# Substitutions in a nanobody against a Serratia death-on-curing family toxin

The target is a type II toxin-antitoxin system death-on-curing family toxin from Serratia.

Target sequence: MIFLTAEDIAEFNAEIVPHGRQDGSKVEAVANRVLNAYHYENVTDVYRLAALYLIAISHGHIFLDGNKRTAFQSMALFLGINGIALREDAELG

Starting nanobody, numbered sequentially: QVQLQESGGGLVQAGGSLRLSCAASGSISSDYFMTWYRQAPGKQREWVATMLYTTGKYYASSVEGRFTLSRDNAKNTVYLQMNSLKPEDTAVYYCNLVQDARGYWGQGTQVTVSS

Predicted starting complex, target first:
């Protein structure tokens, strides 16, 4: 299981919302939340972990703007590096 | 809206090298990432490597140390330098681009590594 870094999540948002301010501690908390779910809460299903990225980023208000777009890209990256590719025009829900 | 073209595949002897390219055209945003997948006949598609637009790079353990990602952002092109090739690397290699939660696929390029 390969997990995202806080840097990867932050860089998605930086590209989606150029010149936006970011709170690095909030982004780090999201990355750690997913790691803790896997290591300590027995969340081992790849789709549940992907959904946790989506929920923690989009509903956690960790960025001033672009949370939903950042959340979708982060979830798609996590799925992709764990062998689950997004199909053309596919919806994840 | 986004078209991908893989190139650089071919026939090579074990121990050899190839460089794959995936060039993107169309409506490209700067939040994309590109992934190389491969599929051998009768096998499931396998993740190989992923390159973010910015700096992130990820490799499957089976290729780490042998394959290297790079890119040219001016051309929206990602490269996969494949060294120390083995017969088990034989597959069709596909690139996949994801932006705005949508995925796009190329047609694939054949890589054949003879023993």
């Amino acid at each position: 299981m390969i997990f995202l870094t806080a840097e990867d999540i932050a860089e998605f948002n930086a590209e989606i919302v150029p010149h936006g301010r970011q709170d690095g501690s909030k982004v780090e908390a999201v990355a750690n939340r997913v790691l803790n779910a896997y290591h300590y809460e027995n969340v081992t299903d790849v789709y549940r972990l992907a959904a946790l990225y989506l929920i923690a980023i989009s509903h956690g208000h960790i960025f001033l703007d672009g949370n939903k777009r950042t959340a979708f890209q982060s979830m798609a990256l996590f799925l992709g590096i764990n062998g689950i590719a997004l199909r053309e025009d596919a919806e994840l829900g | 809206q986004v078209q991908l073209q893989e190139s650089g595949g071919g026939l090579v002897q074990a121990g050899g090298s190839l460089r794959l390219s995936c060039a993107a055209s169309g409506s490209i945003s700067s939040d994309y990432f590109m992934t190389w997948y491969r599929q051998a006949p009768g096998k499931q598609r396998e993740w190989v490597a992923t390159m973010l637009y910015t700096t992130g790079k990820y490799y499957a353990s089976s290729v780490e140390g042998r394959f290297t990602l790079s890119r040219d952002n001016a051309k929206n092109t990602v490269y996969l330098q494949m060294n120390s090739l083995k017969p088990e690397d034989t597959a069709v290699y596909y690139c996949n681009l994801v932006q705005d939660a949508r995925g796009y696929w190329g047609q694939g390029t054949q890589v054949t590594v003879s023993s």

All structures are computed, and every gain, loss or tie in binding is a prediction, not a measurement.

## p.Tyr58Thr + p.Val98Ser + p.Gly103Lys

Binder Tyr58 (CDR2) packs against target Ile2, Asp8 and Ile81 and hydrogen-bonds to Asp8. In CDR3, Val98 contacts target Leu86 and Gln73, while Gly103 grazes Leu86 through Asp89. Predicted affinity drops sharply, and the starting design remains the incumbent. No reliable pose emerges, so the loss cannot be traced to any one substitution.

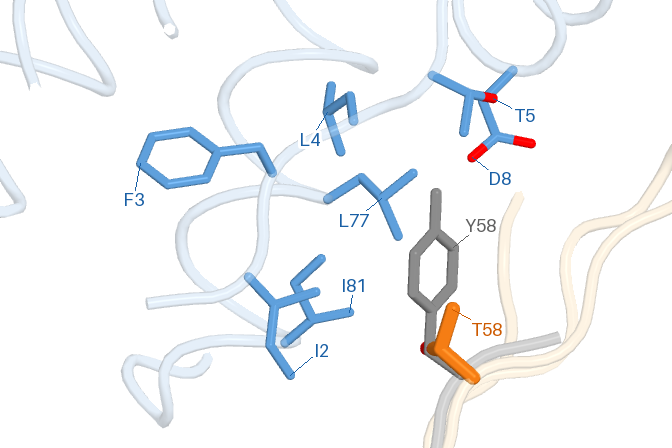
p.Tyr58Thr, overlaid on the earlier pose near target Ile2, Asp8 and Ile81, with the old side chain gray, the new one orange and target residues blue. These views use one predicted model apiece and draw its polar contacts as dashes; the text follows the consensus of the predictions, so the two can differ.

## p.Asp31Met + p.Leu52Phe + p.Tyr58Val

Binder Asp31 (CDR1) forms a salt bridge with target Arg69 and contacts Ile16 and Gln73. Leu52 (CDR2) rests on target Asp8, Phe12 and Leu77, and Tyr58 bonds to Asp8. The prediction is a steep decline from the incumbent. The complex cannot be modelled with confidence. Removing a charge pair and a hydrogen bond while enlarging residue 52 may be too disruptive.

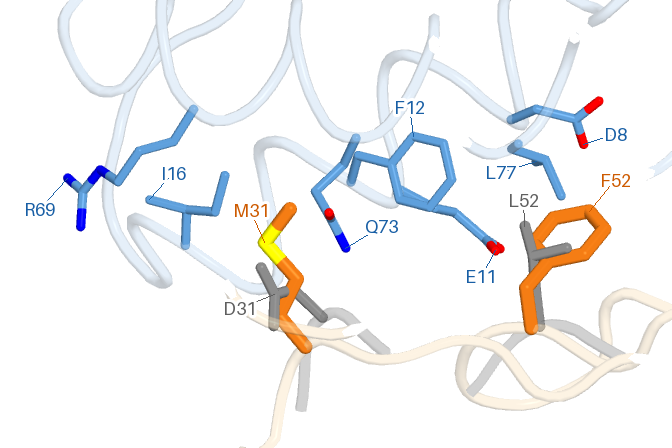
p.Asp31Met and p.Leu52Phe with target Asp8, Phe12, Ile16, Arg69 and Leu77.

## p.Phe33Ile

Binder Phe33 (CDR1) covers a nonpolar helical patch formed by target Phe12, Ala76 and Leu77. This variant is expected to bind more loosely than the incumbent. Isoleucine reaches the same residues plus Gln73, but binder Asp100 and Ala101 lose their backbone hydrogen bonds to Gln73. A smaller, branched side chain probably fills the patch less well than a flat ring.

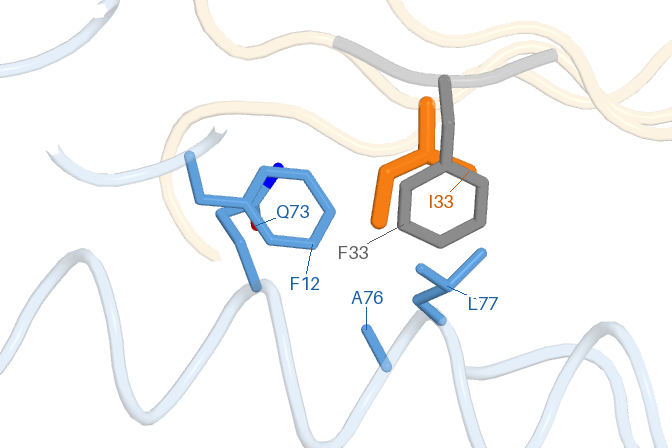
p.Phe33Ile with target Phe12, Gln73, Ala76 and Leu77.

## p.Gly103Asp

Binder Gly103 makes only glancing contact with the target loop from Leu86 to Asp89. With aspartate in place, predicted binding rises, and the variant becomes the incumbent.

Asp103 packs against target Leu86 and Arg87, forming a salt bridge and backbone hydrogen bonds with Arg87. This new anchor apparently outweighs the hydrogen bonds lost from binder Tyr37 to target Gly80 and from binder Asp100 and Ala101 to Gln73.

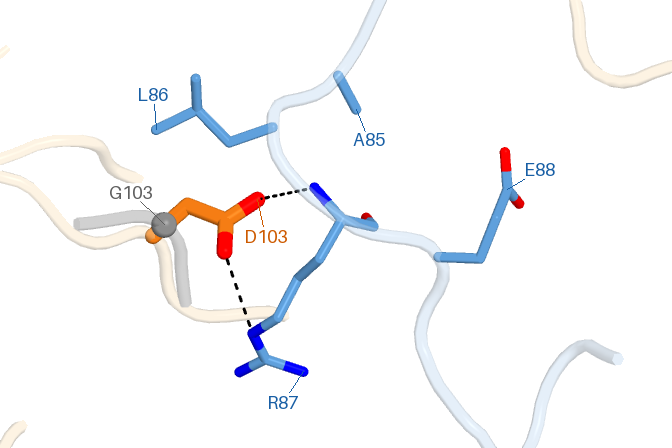
p.Gly103Asp with target Ala85, Leu86, Arg87 and Glu88.

## p.Phe33Leu + p.Leu52Arg + p.Gly56Tyr

Binder Phe33 and Leu52 share target Phe12 and Leu77, while Gly56 (CDR2) skims Asp8 and Glu11. Following these substitutions, the nanobody is predicted to bind more weakly, and the incumbent stands.

Leu33 keeps the ring's partners, and Tyr56 reaches target Glu7 and Glu11. Arg52 forms salt bridges with target Asp8 and Glu15 but leaves Leu77. The added polar contacts may not repay poorer nonpolar packing, although the individual effects are unresolved.

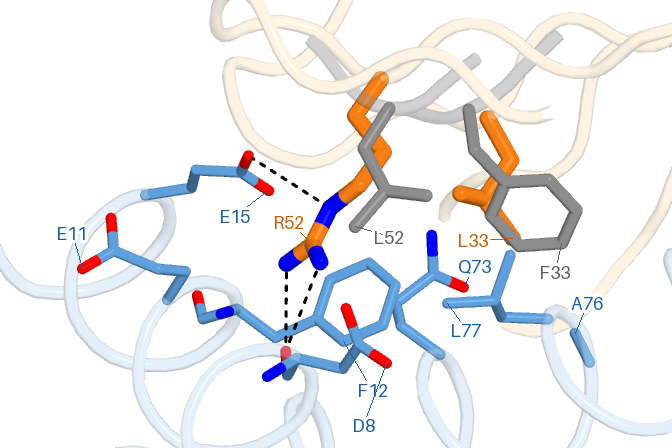
p.Leu52Arg and p.Phe33Leu with target Asp8, Phe12, Glu15, Ala76 and Leu77.

## p.Thr54Arg + p.Tyr58His

Binder Thr54 (CDR2) hydrogen-bonds to target Glu11 and lies against Glu15. Tyr58 spans target Ile2, Asp8 and Ile81. For this pair, computed binding is higher, and both substitutions are carried forward.

Arg54 adds a salt bridge to Glu15 and holds Glu11 through its backbone. His58 gives up Ile2 but retains the Asp8 hydrogen bond and Ile81 contact. A positive charge plausibly suits this acidic helix face, though neither substitution is tested alone.

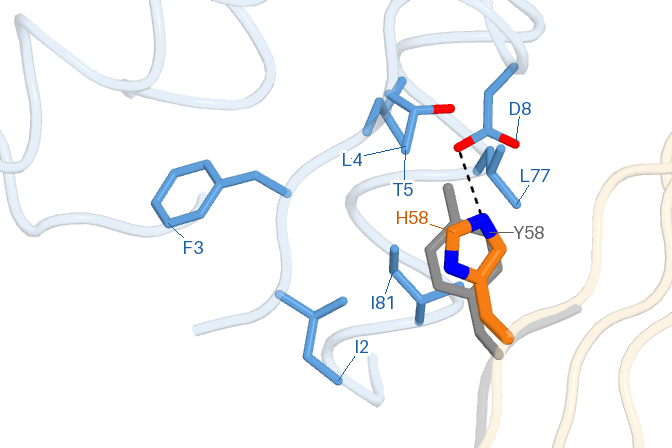
p.Tyr58His with target Ile2, Asp8, Leu77 and Ile81.

## p.Ser30Ile + p.Leu52Arg

Binder Ser30 (CDR1) hydrogen-bonds to target Glu15, and Leu52 now contacts Asp8, Glu11, Phe12 and Leu77. The result is a large predicted loss of affinity.

Ile30 touches Glu15 but cannot bond to it through its side chain. Arg52 pairs with Asp8 and Glu15, while binder Arg54 loses its hold on Glu11. The long, charged side chain at position 52 may unsettle its neighbors.

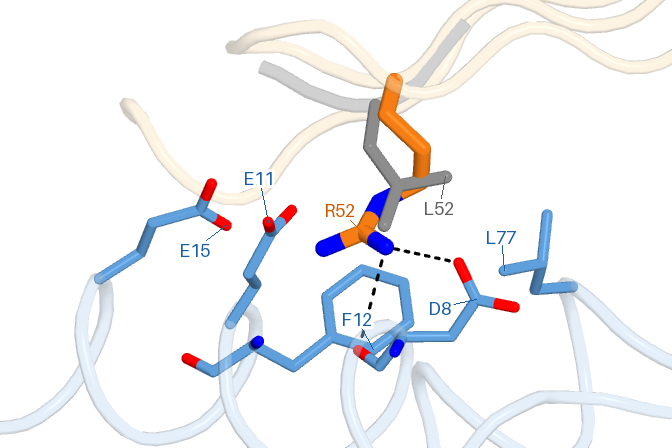
p.Leu52Arg with target Asp8, Glu11, Phe12, Glu15 and Leu77.

## p.Tyr32Asn + p.Thr50Ser + p.Ala101His

Binder Tyr32 (CDR1) brushes target Gln73, Thr50 (CDR2) packs against Leu77 and Ile81, and Ala101 (CDR3) meets Phe72. The prediction is an improvement over the incumbent, and all three substitutions are retained.

Asn32 and Ser50 make only marginal contact, His101 stays on Phe72, and binder Asp100 loses its salt bridge to target Arg69. Histidine may offer Phe72 more surface, but the contacts do not explain the gain.

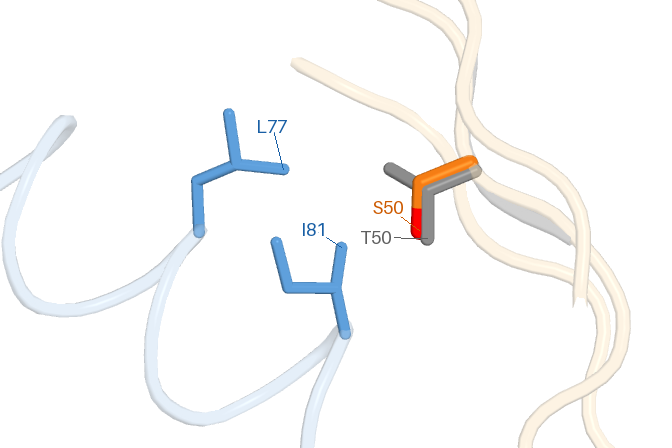
p.Thr50Ser with target Leu77 and Ile81.

## p.Ser30Lys

Binder Ser30 packs against target Glu15 and donates a hydrogen bond to it. The variant is predicted to be on par with the incumbent and is not adopted. Lys30 keeps the packing but forms neither a hydrogen bond nor a salt bridge, suggesting that the serine's bond is dispensable.

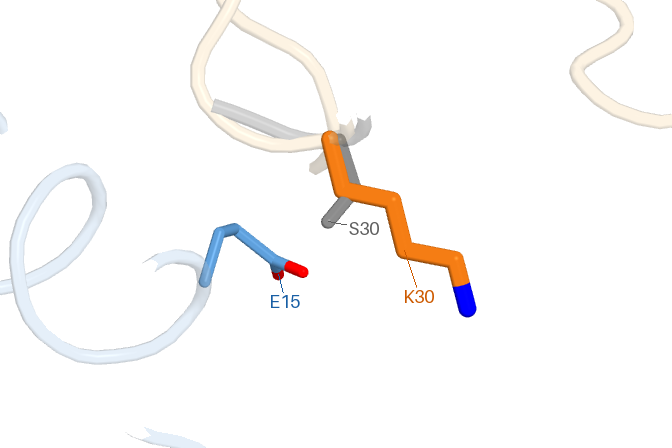
p.Ser30Lys with target Glu15.

## p.Leu52Phe + p.Arg54Ser

Binder Leu52 bridges target Asp8, Glu11, Phe12 and Leu77, while Arg54 engages Glu11 and Glu15. With both replaced, modelled binding falls steeply.

Phe52 retains only Glu11 and Phe12, and Ser54 scarcely reaches Glu11, leaving no salt bridge from this position to Glu15. Binder Val98 also loses its backbone bond to target Gln73. Either a poorly fitting ring or the missing charge could be responsible.

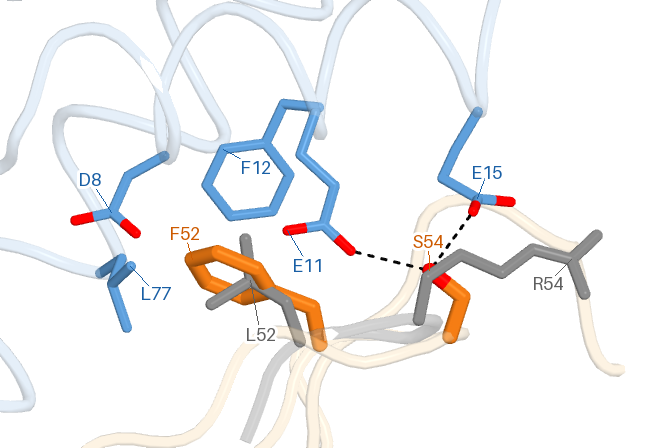
p.Leu52Phe and p.Arg54Ser with target Asp8, Glu11, Phe12, Glu15 and Leu77.

## p.Ser50Asn

Binder Ser50 sits at the edge of contact with target Leu77 and Ile81. With asparagine here, the nanobody is expected to bind more weakly than the incumbent. Asn50 packs against Ile81 but gains no hydrogen bond to the target. Its larger polar amide probably sheds water beside these nonpolar residues without compensation.

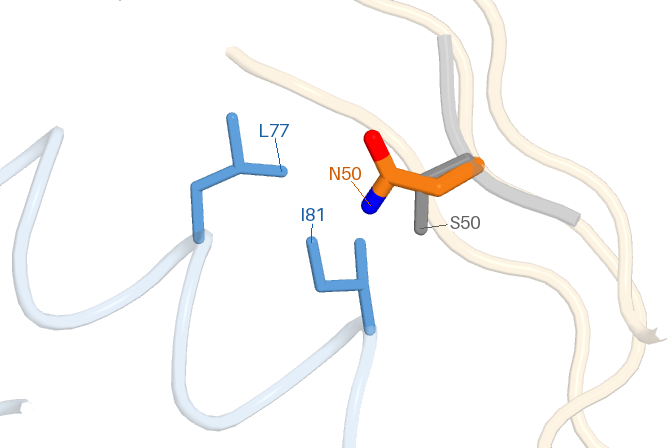
p.Ser50Asn with target Leu77 and Ile81.

## p.Leu52Arg

Binder Leu52 lies between the target's acidic Asp8 and Glu11 and its nonpolar Phe12 and Leu77. For this single substitution, predicted binding is far lower.

Arg52 forms salt bridges with both acids but loses Leu77. Binder Ser30 detaches from target Glu15, and the Arg54 backbone bond shifts from Glu11 to Glu15. Arginine alone is therefore enough to cause a large computed loss, probably because the site needs a compact nonpolar fit more than charge pairing.

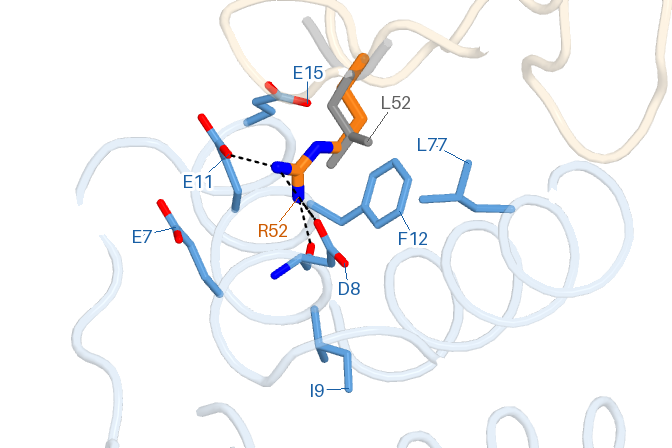
p.Leu52Arg with target Asp8, Glu11, Phe12, Glu15 and Leu77.

## p.Leu52Arg + p.Tyr53Phe

Binder Leu52 packs against target Asp8, Glu11, Phe12 and Leu77, whereas Tyr53 (CDR2) only grazes Glu11 and Glu15. Predicted affinity shows a large loss.

Arg52 pairs with Glu11 but loses Asp8 and Leu77, and binder Arg54 and Gly56 lose backbone bonds to Glu11. Phe53 stays peripheral. The result resembles that of p.Leu52Arg alone, making arginine the likely cause.

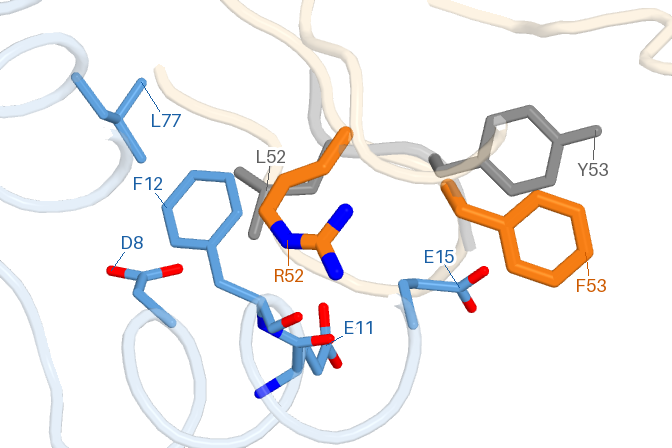
p.Leu52Arg and p.Tyr53Phe with target Asp8, Glu11, Phe12, Glu15 and Leu77.

## p.Tyr53Lys

Binder Tyr53 has little contact with target Glu11 and Glu15. The prediction shows no real departure from the incumbent, which is kept. Lys53 packs against Glu15 without a salt bridge, and binder Ser30 moves its hydrogen bond to the Glu15 backbone. A nearby opposite charge seems to add little when it remains unpaired.

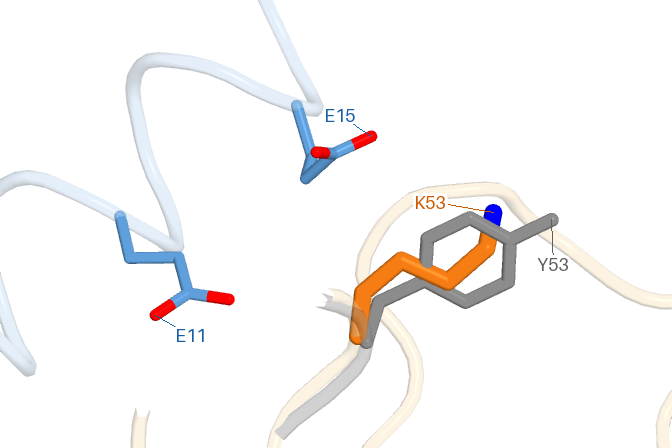
p.Tyr53Lys with target Glu11 and Glu15.

## p.Ser30Leu + p.Leu52Gly

Binder Ser30 bonds to target Glu15, and Leu52 covers Phe12 and Leu77 beside Asp8 and Glu11. This variant is expected to bind far more loosely than the incumbent. No dependable pose is obtained. Glycine plausibly leaves a cavity and makes CDR2 more flexible, although a contribution from Leu30 cannot be excluded.

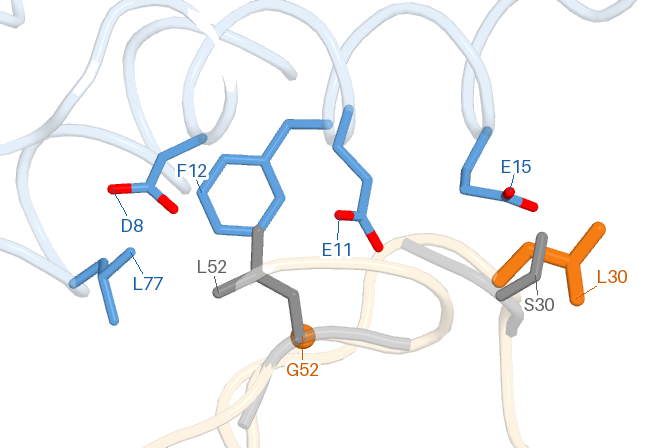
p.Leu52Gly and p.Ser30Leu, overlaid on the earlier pose near target Glu11, Phe12, Glu15 and Leu77.

## p.Ser30His + p.Tyr53Lys

Binder Ser30 hydrogen-bonds to target Glu15, while Tyr53 skirts Glu11 and Glu15. With both substitutions in place, predicted binding stays level, and the incumbent is unchanged. His30 and Lys53 each pack against Glu15. The Ser30 bond disappears and the Lys53 backbone bonds to Glu11, consistent with an even exchange at two tolerant positions.

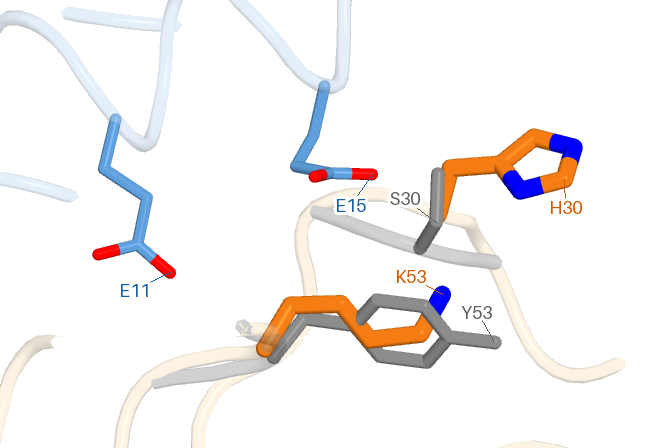
p.Tyr53Lys and p.Ser30His with target Glu11 and Glu15.

## The best design

The best design carries p.Tyr32Asn + p.Thr50Ser + p.Thr54Arg + p.Tyr58His + p.Ala101His + p.Gly103Asp. Its interface is modelled with confidence, and it is predicted to bind far more strongly than the starting nanobody.

Final sequence: QVQLQESGGGLVQAGGSLRLSCAASGSISSDNFMTWYRQAPGKQREWVASMLYRTGKHYASSVEGRFTLSRDNAKNTVYLQMNSLKPEDTAVYYCNLVQDHRDYWGQGTQVTVSS

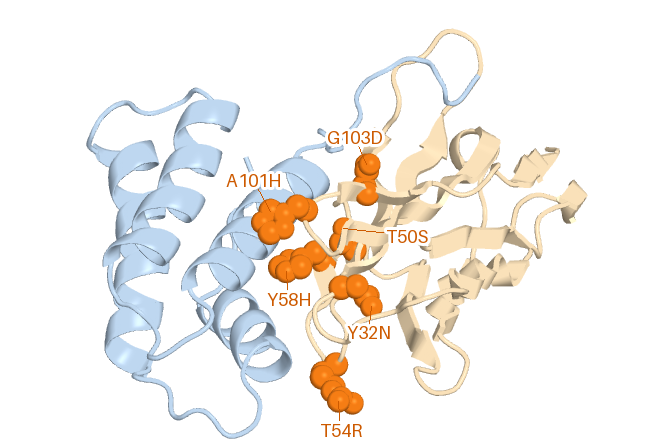
The whole final complex, with the target pale blue, the binder pale orange and the substituted side chains as orange spheres.

## What the predictions favor against this target

The predictions favor nonpolar packing on target Phe12, Ala76 and Leu77, supplied by an aromatic ring at binder position 33 and leucine at 52. Every variant that replaces either residue fares worse. Binder framework residues extend this surface, with Trp47 on target Ile2 and Ile81, and Tyr37 and Trp105 on Ala85.

Around this core, the favored designs match polar partners. Binder Arg54 pairs with target Glu15, the CDR2 backbone and Thr55 bond to Glu11, and Asp31 pairs with Arg69. Position 58 keeps a ring that can bond to target Asp8 while touching Ile81. Aspartate at binder position 103, against target Leu86 and Arg87, is the only individually isolated gain, although the final model retains its bond to the Arg87 backbone without the salt bridge.

Binder position 50 favors small serine over asparagine, while positions 30 and 53 tolerate the basic residues tried there without benefit. The predictions argue against trading the ring at 33 for isoleucine, placing an unpaired amide beside target Ile81, and above all putting arginine at 52, where new salt bridges do not make up for the loss of leucine.